# Changing a nanobody against a type I restriction-modification subunit

The target was subunit R of a type I restriction-modification system from Gracilibacillus boraciitolerans, possibly a single domain of it.

Target sequence: MAALGKFRLFAETMTKYILAFEEVDEPYGMSQVDRLRLLYQEQVLSRSINELFQMIRMSGNKATHEALYGTVEEAKIIHRTAYQLATWYMEVYGDWNFEVPPPIKTQKILN

Starting nanobody: QVQLQESGGGLVQAGGSLRLSCAASGNTANINTMGWYRQAPGKEREFVAAIFIRGRANYADSVKGRFTISRDNAKNTVYLQMNSLKPEDTAVYYCASNNRTYWGQGTQVTVSS

Folding the sequences together gives this model.
């Protein structure tokens, strides 16, 4: 349960950054459901990406999927979902650092 | 998988203009950001311009006021209008999408004095 809260905070933080990058005004007190609605309506999120954010937003909700509510399996699914979102975010918004080009990519890129 | 195809390069005299195009194809649904880099002989590839899906654009200082990036989301195509070209703009121009993971093959721009 505590891990699900961290994934929701991570996703919420990500959507706030996306709003800033795309210069979409965020009214005071906007909820995550409102942020996702706005980003989807403005065509910033594809249907598939929006669905990933929705899965994280609704995690731990009994009405969403009772068979998995609060289980270790739910936590594993949400962890994979967060990883997919993080990967997509870095592909779209990473390395475009608008004030400064990315510093050299040090060679010897060993993973 | 995304493919990027540049077009519009060529030879032009200093002070002239060119318009580059980059069309994206393949799995484009999740492409939000597209942009241009360039590489002159003997130099590292450098950032030129990028555009987000809602039209926000960023430029390298060396091209501000001379280059304009735009996009047509219905065509999955980004454009680079290059005005007041200088010999130092001579380079291969590469289209890139979603950071620098996908690259086009490049199009040569040569600006003669």
């Amino acid at each position: 349960m505590a891990a699900l809260g961290k994934f929701r905070l991570f996703a919420e933080t990500m959507t706030k950054y996306i709003l800033a990058f795309e210069e979409v005004d965020e009214p005071y007190g906007m909820s995550q459901v409102d942020r996702l609605r706005l980003l989807y309506q403005e065509q910033v999120l594809s249907r598939s990406i929006n669905e990933l954010f929705q899965m994280i937003r609704m995690s731990g909700n009994k009405a969403t999927h009772e068979a998995l509510y609060g289980t270790v399996e739910e936590a594993k699914i949400i962890h994979r979902t967060a990883y997919q979102l993080a990967t997509w975010y870095m592909e779209v918004y990473g390395d475009w650092n608008f004030e400064v080009p990315p510093p050299i990519k040090t060679q010897k890129i060993l993973n | 998988q995304v493919q990027l195809q540049e077009s519009g390069g060529g030879l032009v005299q200093a002070g002239g203009s060119l318009r580059l195009s980059c069309a994206a194809s393949g799995n484009t649904a999740n492409i939000n950001t597209m942009g241009w880099y360039r590489q002159a002989p003997g130099k590292e590839r450098e950032f030129v311009a990028a555009i987000f899906i809602r039209g926000r654009a960023n430029y390298a200082d060396s091209v501000k006021g001379r280059f304009t990036i735009s996009r047509d989301n219905a065509k999955n195509t980004v454009y680079l209008q290059m005005n007041s070209l200088k010999p130092e703009d001579t380079a291969v121009y590469y289209c890139a999408s979603n950071n620098r993971t996908y690259w086009g093959q490049g199009t040569q721009v040569t600006v003669s004095s």

Residues are numbered sequentially along each chain, not by an antibody scheme. All structures and binding outcomes here came from computer prediction, not from experiment.

The target site combined hydrophobic side chains (Phe21, Val44, Trp88, Val92, Tyr93, Trp96) with acidic ones (Glu22, Glu23, Glu42, Glu91, Asp95), spread over helices and loops. Each mutant was compared with the parent sequence, meaning the best design up to that point.

## N98R

The binder's Asn98, in CDR3, packed against target Glu91 and Val92. Arginine here was predicted to weaken binding greatly, and the change was discarded. No reliable pose emerged, so one can only infer that the long side chain fitted poorly despite the acids nearby.

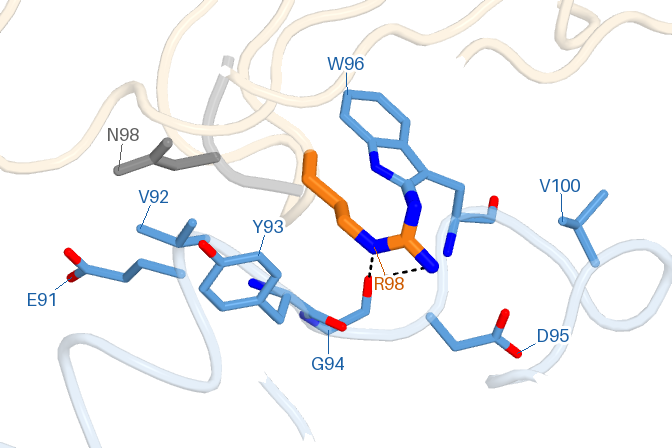
N98R near target Glu91, Val92 and Asp95, with the old side chain gray, the new one orange and target residues blue. The close-ups each come from a single predicted structure, whose polar contacts are dashed; a bond that most other predictions lack is treated as absent in the text.

## F52W

Phe52, in the binder's CDR2, lay against target Phe21, Glu22, Tyr93 and Phe98. Tryptophan was predicted to strengthen binding and entered the parent sequence. It packed on Phe21, Tyr93 and Trp96 and hydrogen-bonded to the Val92 backbone, while binder Trp103 reached target Val100. The indole probably helped by pairing a hydrophobic face with a hydrogen-bond donor.

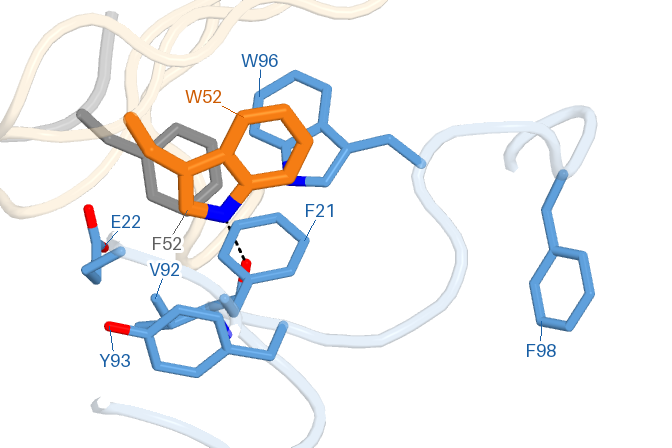
F52W with target Phe21, Val92, Tyr93 and Trp96.

## R56T

Binder Arg56, also in CDR2, touched target Phe21 and hydrogen-bonded to its backbone. The threonine mutant was predicted to bind more weakly and was dropped. Both interactions survived, so contacts do not explain the result; losing a positive charge near the target's Glu23 may have mattered.

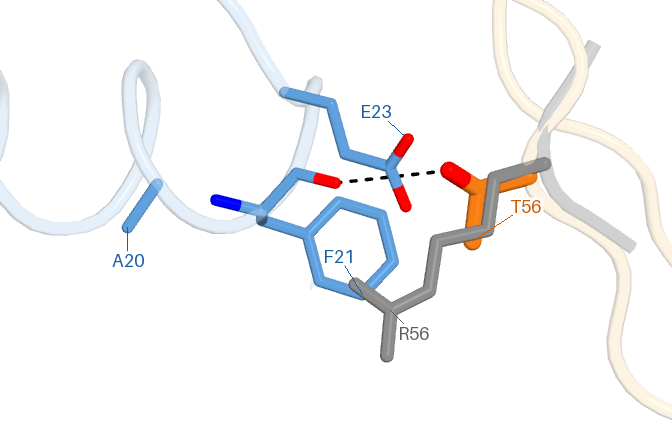
R56T beside target Ala20, Phe21 and Glu23.

## R54F

The binder's CDR2 residue Arg54 formed a salt bridge with target Glu42, hydrogen-bonded to the Glu22 backbone and packed on Glu22, Val24 and Val44. Phenylalanine was predicted to weaken binding sharply, so arginine stayed. The mutant had no dependable pose, plausibly because a phenyl ring can replace neither the charge nor the hydrogen bond.

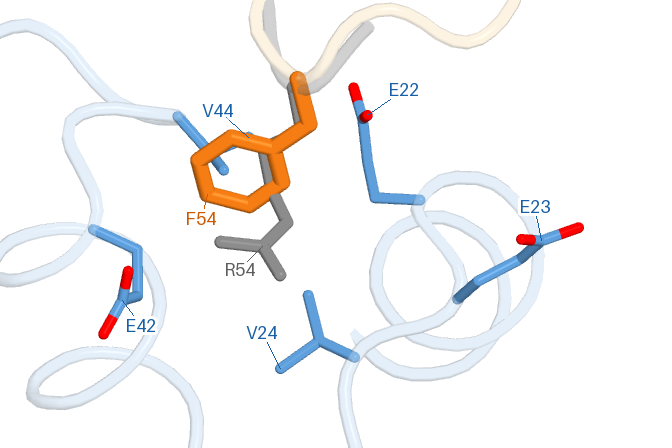
R54F among target Glu22, Val24, Glu42 and Val44.

## R54W

The same binder arginine, paired with target Glu42, was next changed to tryptophan. A large loss of binding was again predicted, and the change was rejected. No pose could be trusted here either. Together, the two aromatic mutants suggested that this acidic patch needs a flexible, positive side chain.

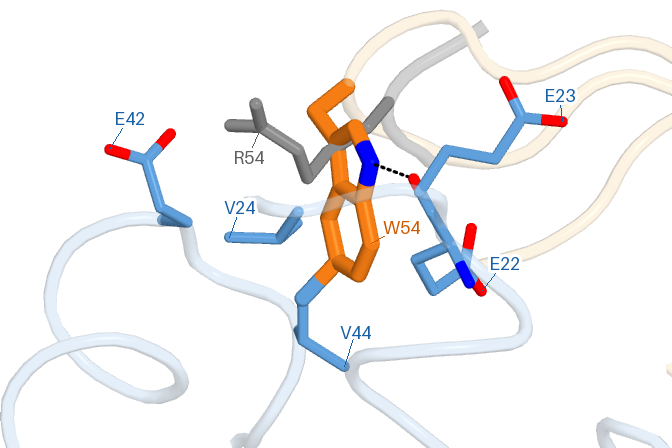
R54W among target Glu22, Val24, Glu42 and Val44.

## T33R

Thr33, in the binder's CDR1, rested on target Trp96. Arginine was predicted to strengthen binding and was carried forward. In a shifted pose it still packed on Trp96 and also hydrogen-bonded to the Glu91 backbone, although binder Tyr37 and Trp103 lost their contacts. Its length probably let it lie along the ring while reaching a polar partner.

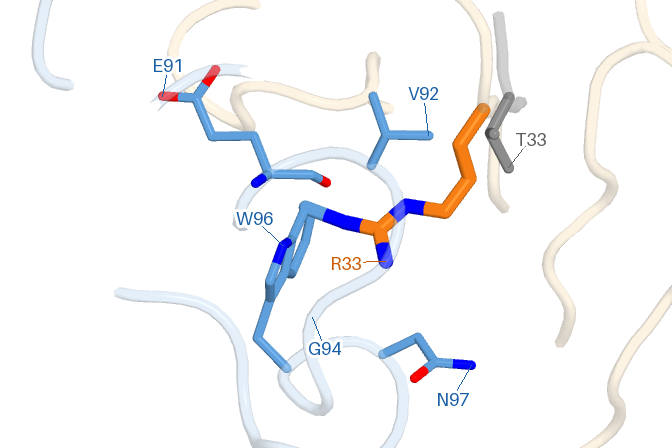
T33R with target Glu91, Val92 and Trp96.

## N30W, W52L and N99P

Binder Asn30 (CDR1) hydrogen-bonded to target Ser46 and Ser48 and touched Ile49. Binder Trp52 contacted target Phe21, Tyr93 and the Val92 backbone, and binder Asn99 (CDR3) touched target Glu91. Together, the changes were predicted to strengthen binding, and all joined the parent sequence.

The pose moved. Trp30 spread over target Ile49, Leu52, Gln84 and Trp88, keeping the backbone hydrogen bond to Trp88. The binder's Leu52 packed on Phe21, Glu22, Tyr93 and Trp96, Pro99 stayed against Glu91, and Arg33 gained a salt bridge with Asp95. Broader hydrophobic burial may have helped, but no single change could be credited.

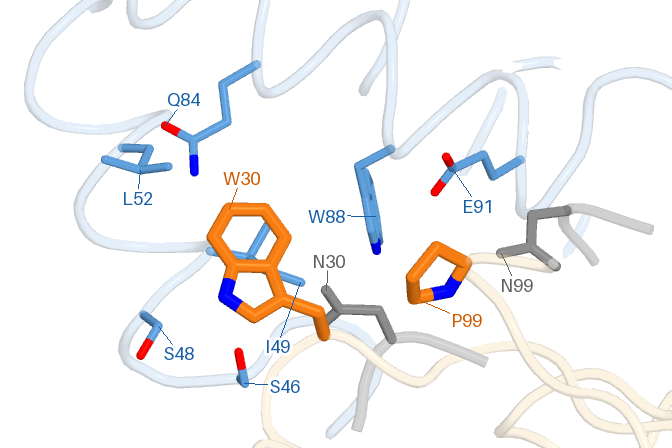
N30W and N99P with target Ile49, Leu52, Gln84, Trp88 and Glu91.

## N98G

Binder Asn98, still against target Glu91 and Val92, was changed to glycine. This was predicted to weaken binding and was not kept. Gly98 hardly reached either residue, and the shifted pose drew binder Trp30 away from target Leu52 and Gln84. Glycine may have left CDR3 too flexible.

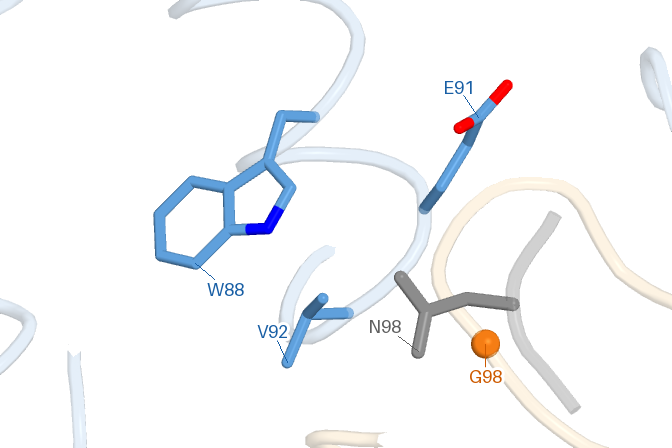
N98G near target Trp88, Glu91 and Val92.

## A29N, N32S and R100I

In the binder's CDR1, Ala29 made a backbone hydrogen bond to target Ser46, while Asn32 bonded to the Val44 backbone and packed on Trp88 and Val92. In CDR3, Arg100 formed a salt bridge with target Asp95. Weaker binding was predicted for the combination, which was set aside.

Asn29 kept the backbone bond, Ser32 bonded to Trp88 instead of Val44, and Ile100 only grazed Glu91. Losing either the Val44 bond or the salt bridge could have been responsible.

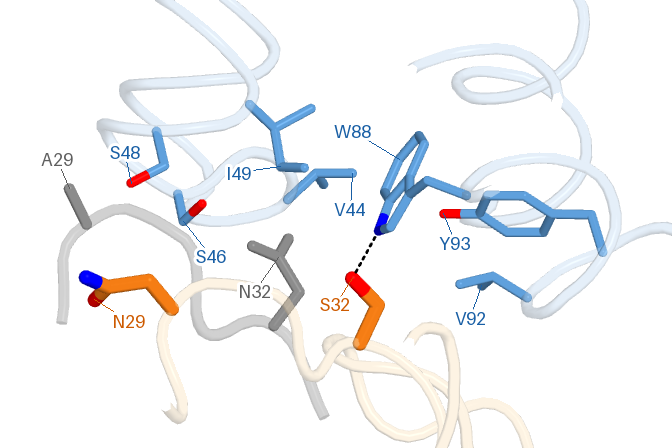
N32S and A29N with target Val44, Ser46, Trp88 and Val92.

## Y59F

Tyr59, in the binder's CDR2, had no lasting contact with the target. Removing its hydroxyl was predicted to leave binding essentially unchanged, and the parent sequence stood. Phe59 made no steady contact either, which probably explains the indifference.

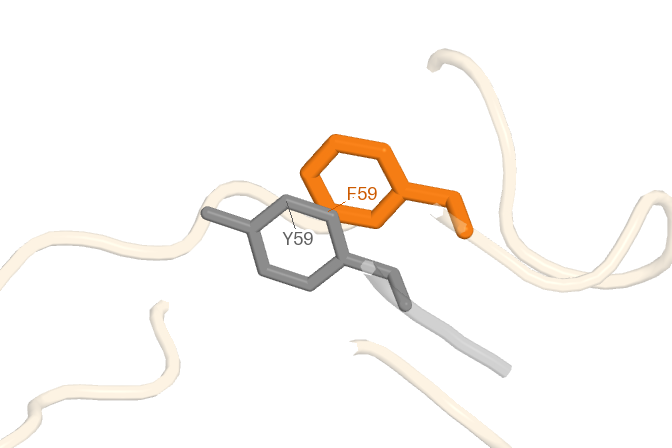
Y59F, with no target residue close enough to draw.

## N98D

Aspartate next replaced binder Asn98 beside target Glu91 and Val92. Predicted binding stayed about the same, and asparagine was retained. The pose shifted, leaving Asp98 scarcely touching the target, while binder Pro99 packed on Trp88 and Val92 and the Arg100 backbone bonded to Glu91. Glycine had lost much the same contacts, so an asparagine-sized side chain may matter more for loop shape than for direct packing.

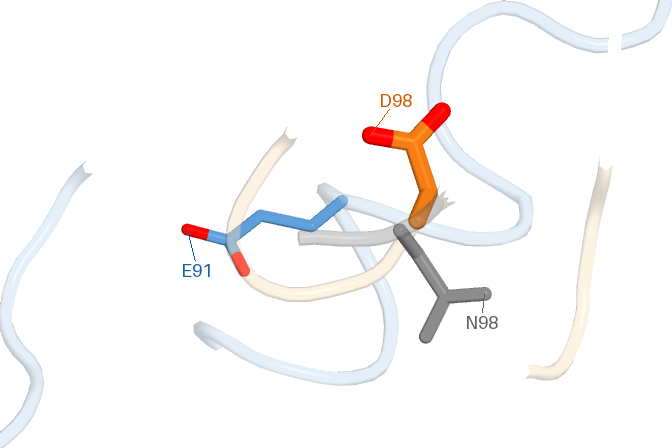
N98D near target Glu91, with the old binder laid onto the new pose.

## N32V

Binder Asn32, which bonded to the target's Val44 backbone and packed on Trp88 and Val92, was now changed alone. Valine was predicted to weaken binding and was rejected. It preserved the packing but could not form the hydrogen bond. The serine mutant had also lacked that bond, suggesting that it was worth keeping.

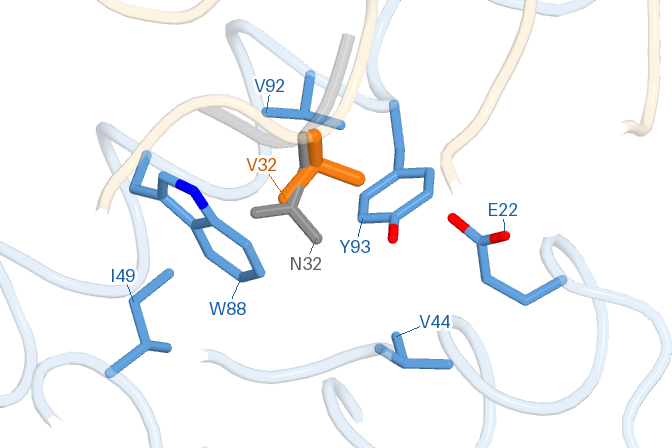
N32V among target Val44, Trp88 and Val92.

## N58Y

Asn58, in the binder's CDR2, packed on target Trp96. With tyrosine, binding was predicted to weaken severely, so the parent sequence was kept. The ring still touched Trp96, but the pose moved and binder Arg33 lost its salt bridge with Asp95. The extra bulk may have displaced the binder, though the contacts hardly account for so large a loss.

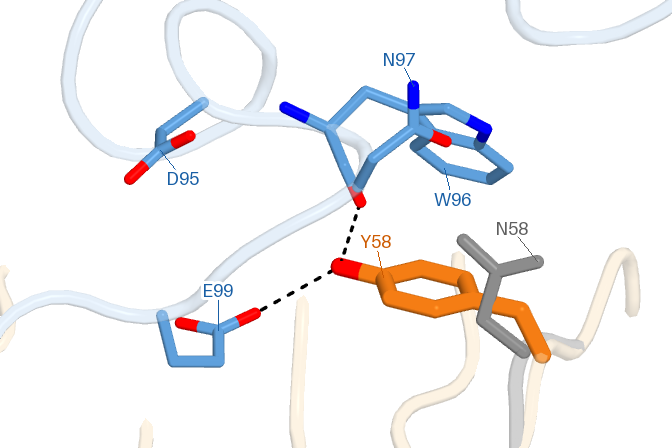
N58Y near target Asp95, Trp96 and Glu99, with the old binder laid onto the new pose.

## I51V, I53V and N58D

In the binder's CDR2, Ile51 brushed target Trp96, Ile53 packed on Val44 and Asn58 on Trp96. The combined changes had little predicted effect on binding and were not adopted. Val53 still met Val44, whereas Val51 and Asp58 made no steady contact. In the shifted pose, binder Arg33 traded its Asp95 salt bridge for a bond to the Gly94 backbone, and Tyr37 regained Trp96. Gains and losses apparently balanced.

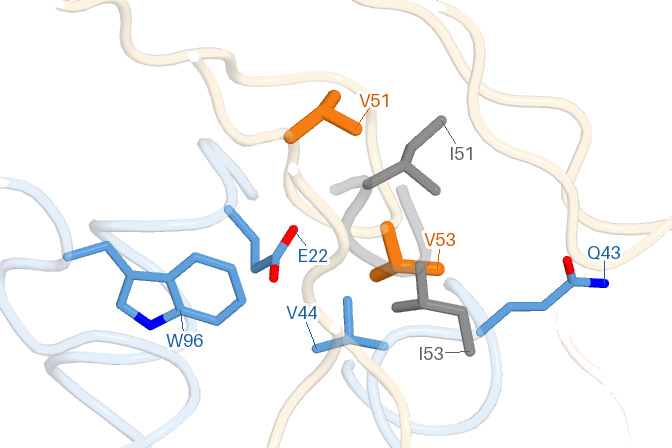
I53V and I51V with target Gln43, Val44 and Trp96.

## L52I, I53F and N58D

The binder's Leu52 lay against target Phe21, Glu22, Tyr93 and Trp96, with binder Ile53 on Val44 and Asn58 on Trp96. This mutant was predicted to bind about as well as the parent sequence, which remained in place. As the pose moved, Ile52 and Asp58 lost Trp96, while Phe53 covered Gln43 as well as Val44. Binder Arg33 again exchanged its salt bridge for hydrogen bonds to the target backbone, suggesting that the bridge was replaceable.

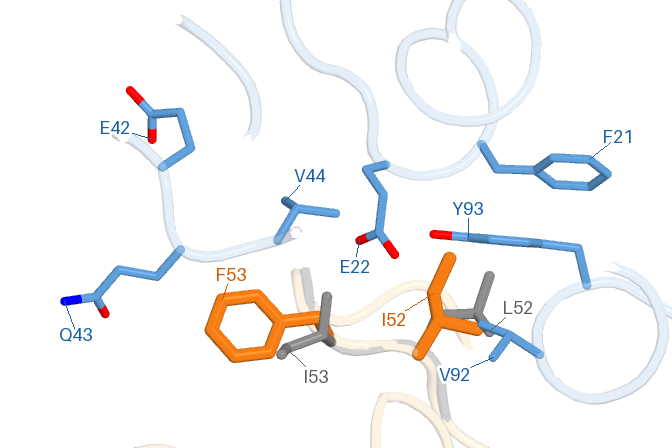
L52I and I53F with target Phe21, Gln43, Val44 and Tyr93, the old binder laid onto the new pose.

## T28D, I31P and T101D

None of binder Thr28, Ile31 (both CDR1) or Thr101 (CDR3) touched the target steadily. Changing them together was predicted to strengthen binding, and all were kept. The new residues made no steady contact either, but the pose shifted. Binder Trp30 left target Ile49 and Leu52 for Gln43 and Leu45, hydrogen-bonding to the Gln43 backbone. The effect was presumably indirect, perhaps through loop shape, and could not be assigned to one change.

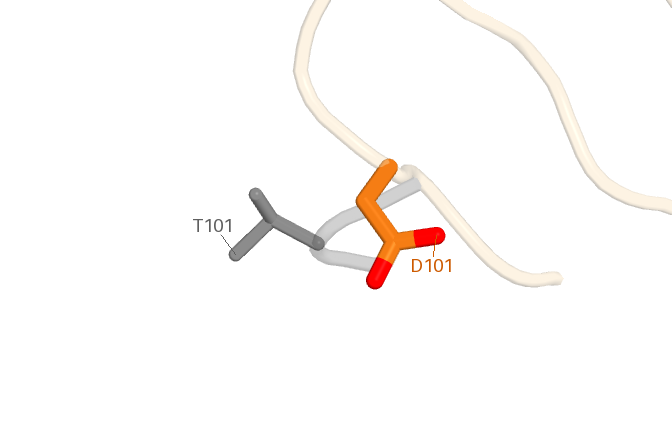
T101D, with the old binder laid onto the new pose and no target residue close enough to draw.

## The final design and its interface

The best design carried T28D, N30W, I31P, T33R, F52L, N99P and T101D. It was predicted to bind far more strongly than the starting nanobody, with a confidently modelled interface.

Final sequence: QVQLQESGGGLVQAGGSLRLSCAASGNDAWPNRMGWYRQAPGKEREFVAAILIRGRANYADSVKGRFTISRDNAKNTVYLQMNSLKPEDTAVYYCASNPRDYWGQGTQVTVSS

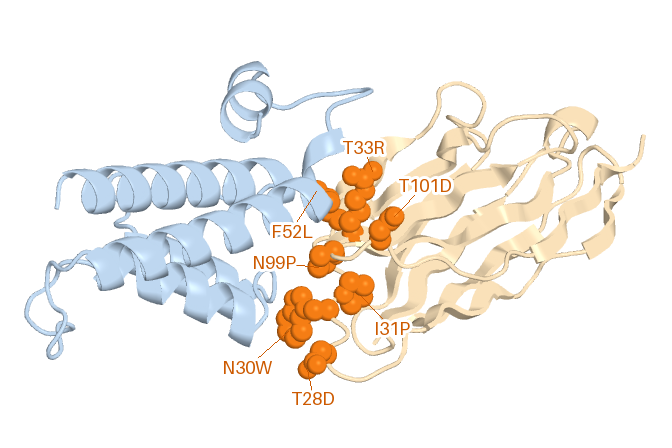
The final complex, with the target pale blue, the binder pale orange and side chains that differ from the start as orange spheres.

Against this target, the predictions favor arginines facing the acidic residues: binder Arg54 at Glu42, Arg56 near Glu23, and Arg33 across Trp96 toward Asp95. They favor hydrophobic side chains at binder position 52, against Phe21 and Tyr93, and at 53, against Val44, although several shapes were tolerated. Binder Asn32 supplies a hydrogen bond to the Val44 backbone. Trp30 on the target's Gln43 to Ser46 loop and Pro99 against Trp88, Glu91 and Val92 complete the interface, though neither was tested alone.

The predictions argue against aromatic residues at binder position 54, threonine at 56, valine at 32, tyrosine at 58, and arginine or glycine at 98. Positive charge is thus favored on this acidic surface only where the side chain appears to fit.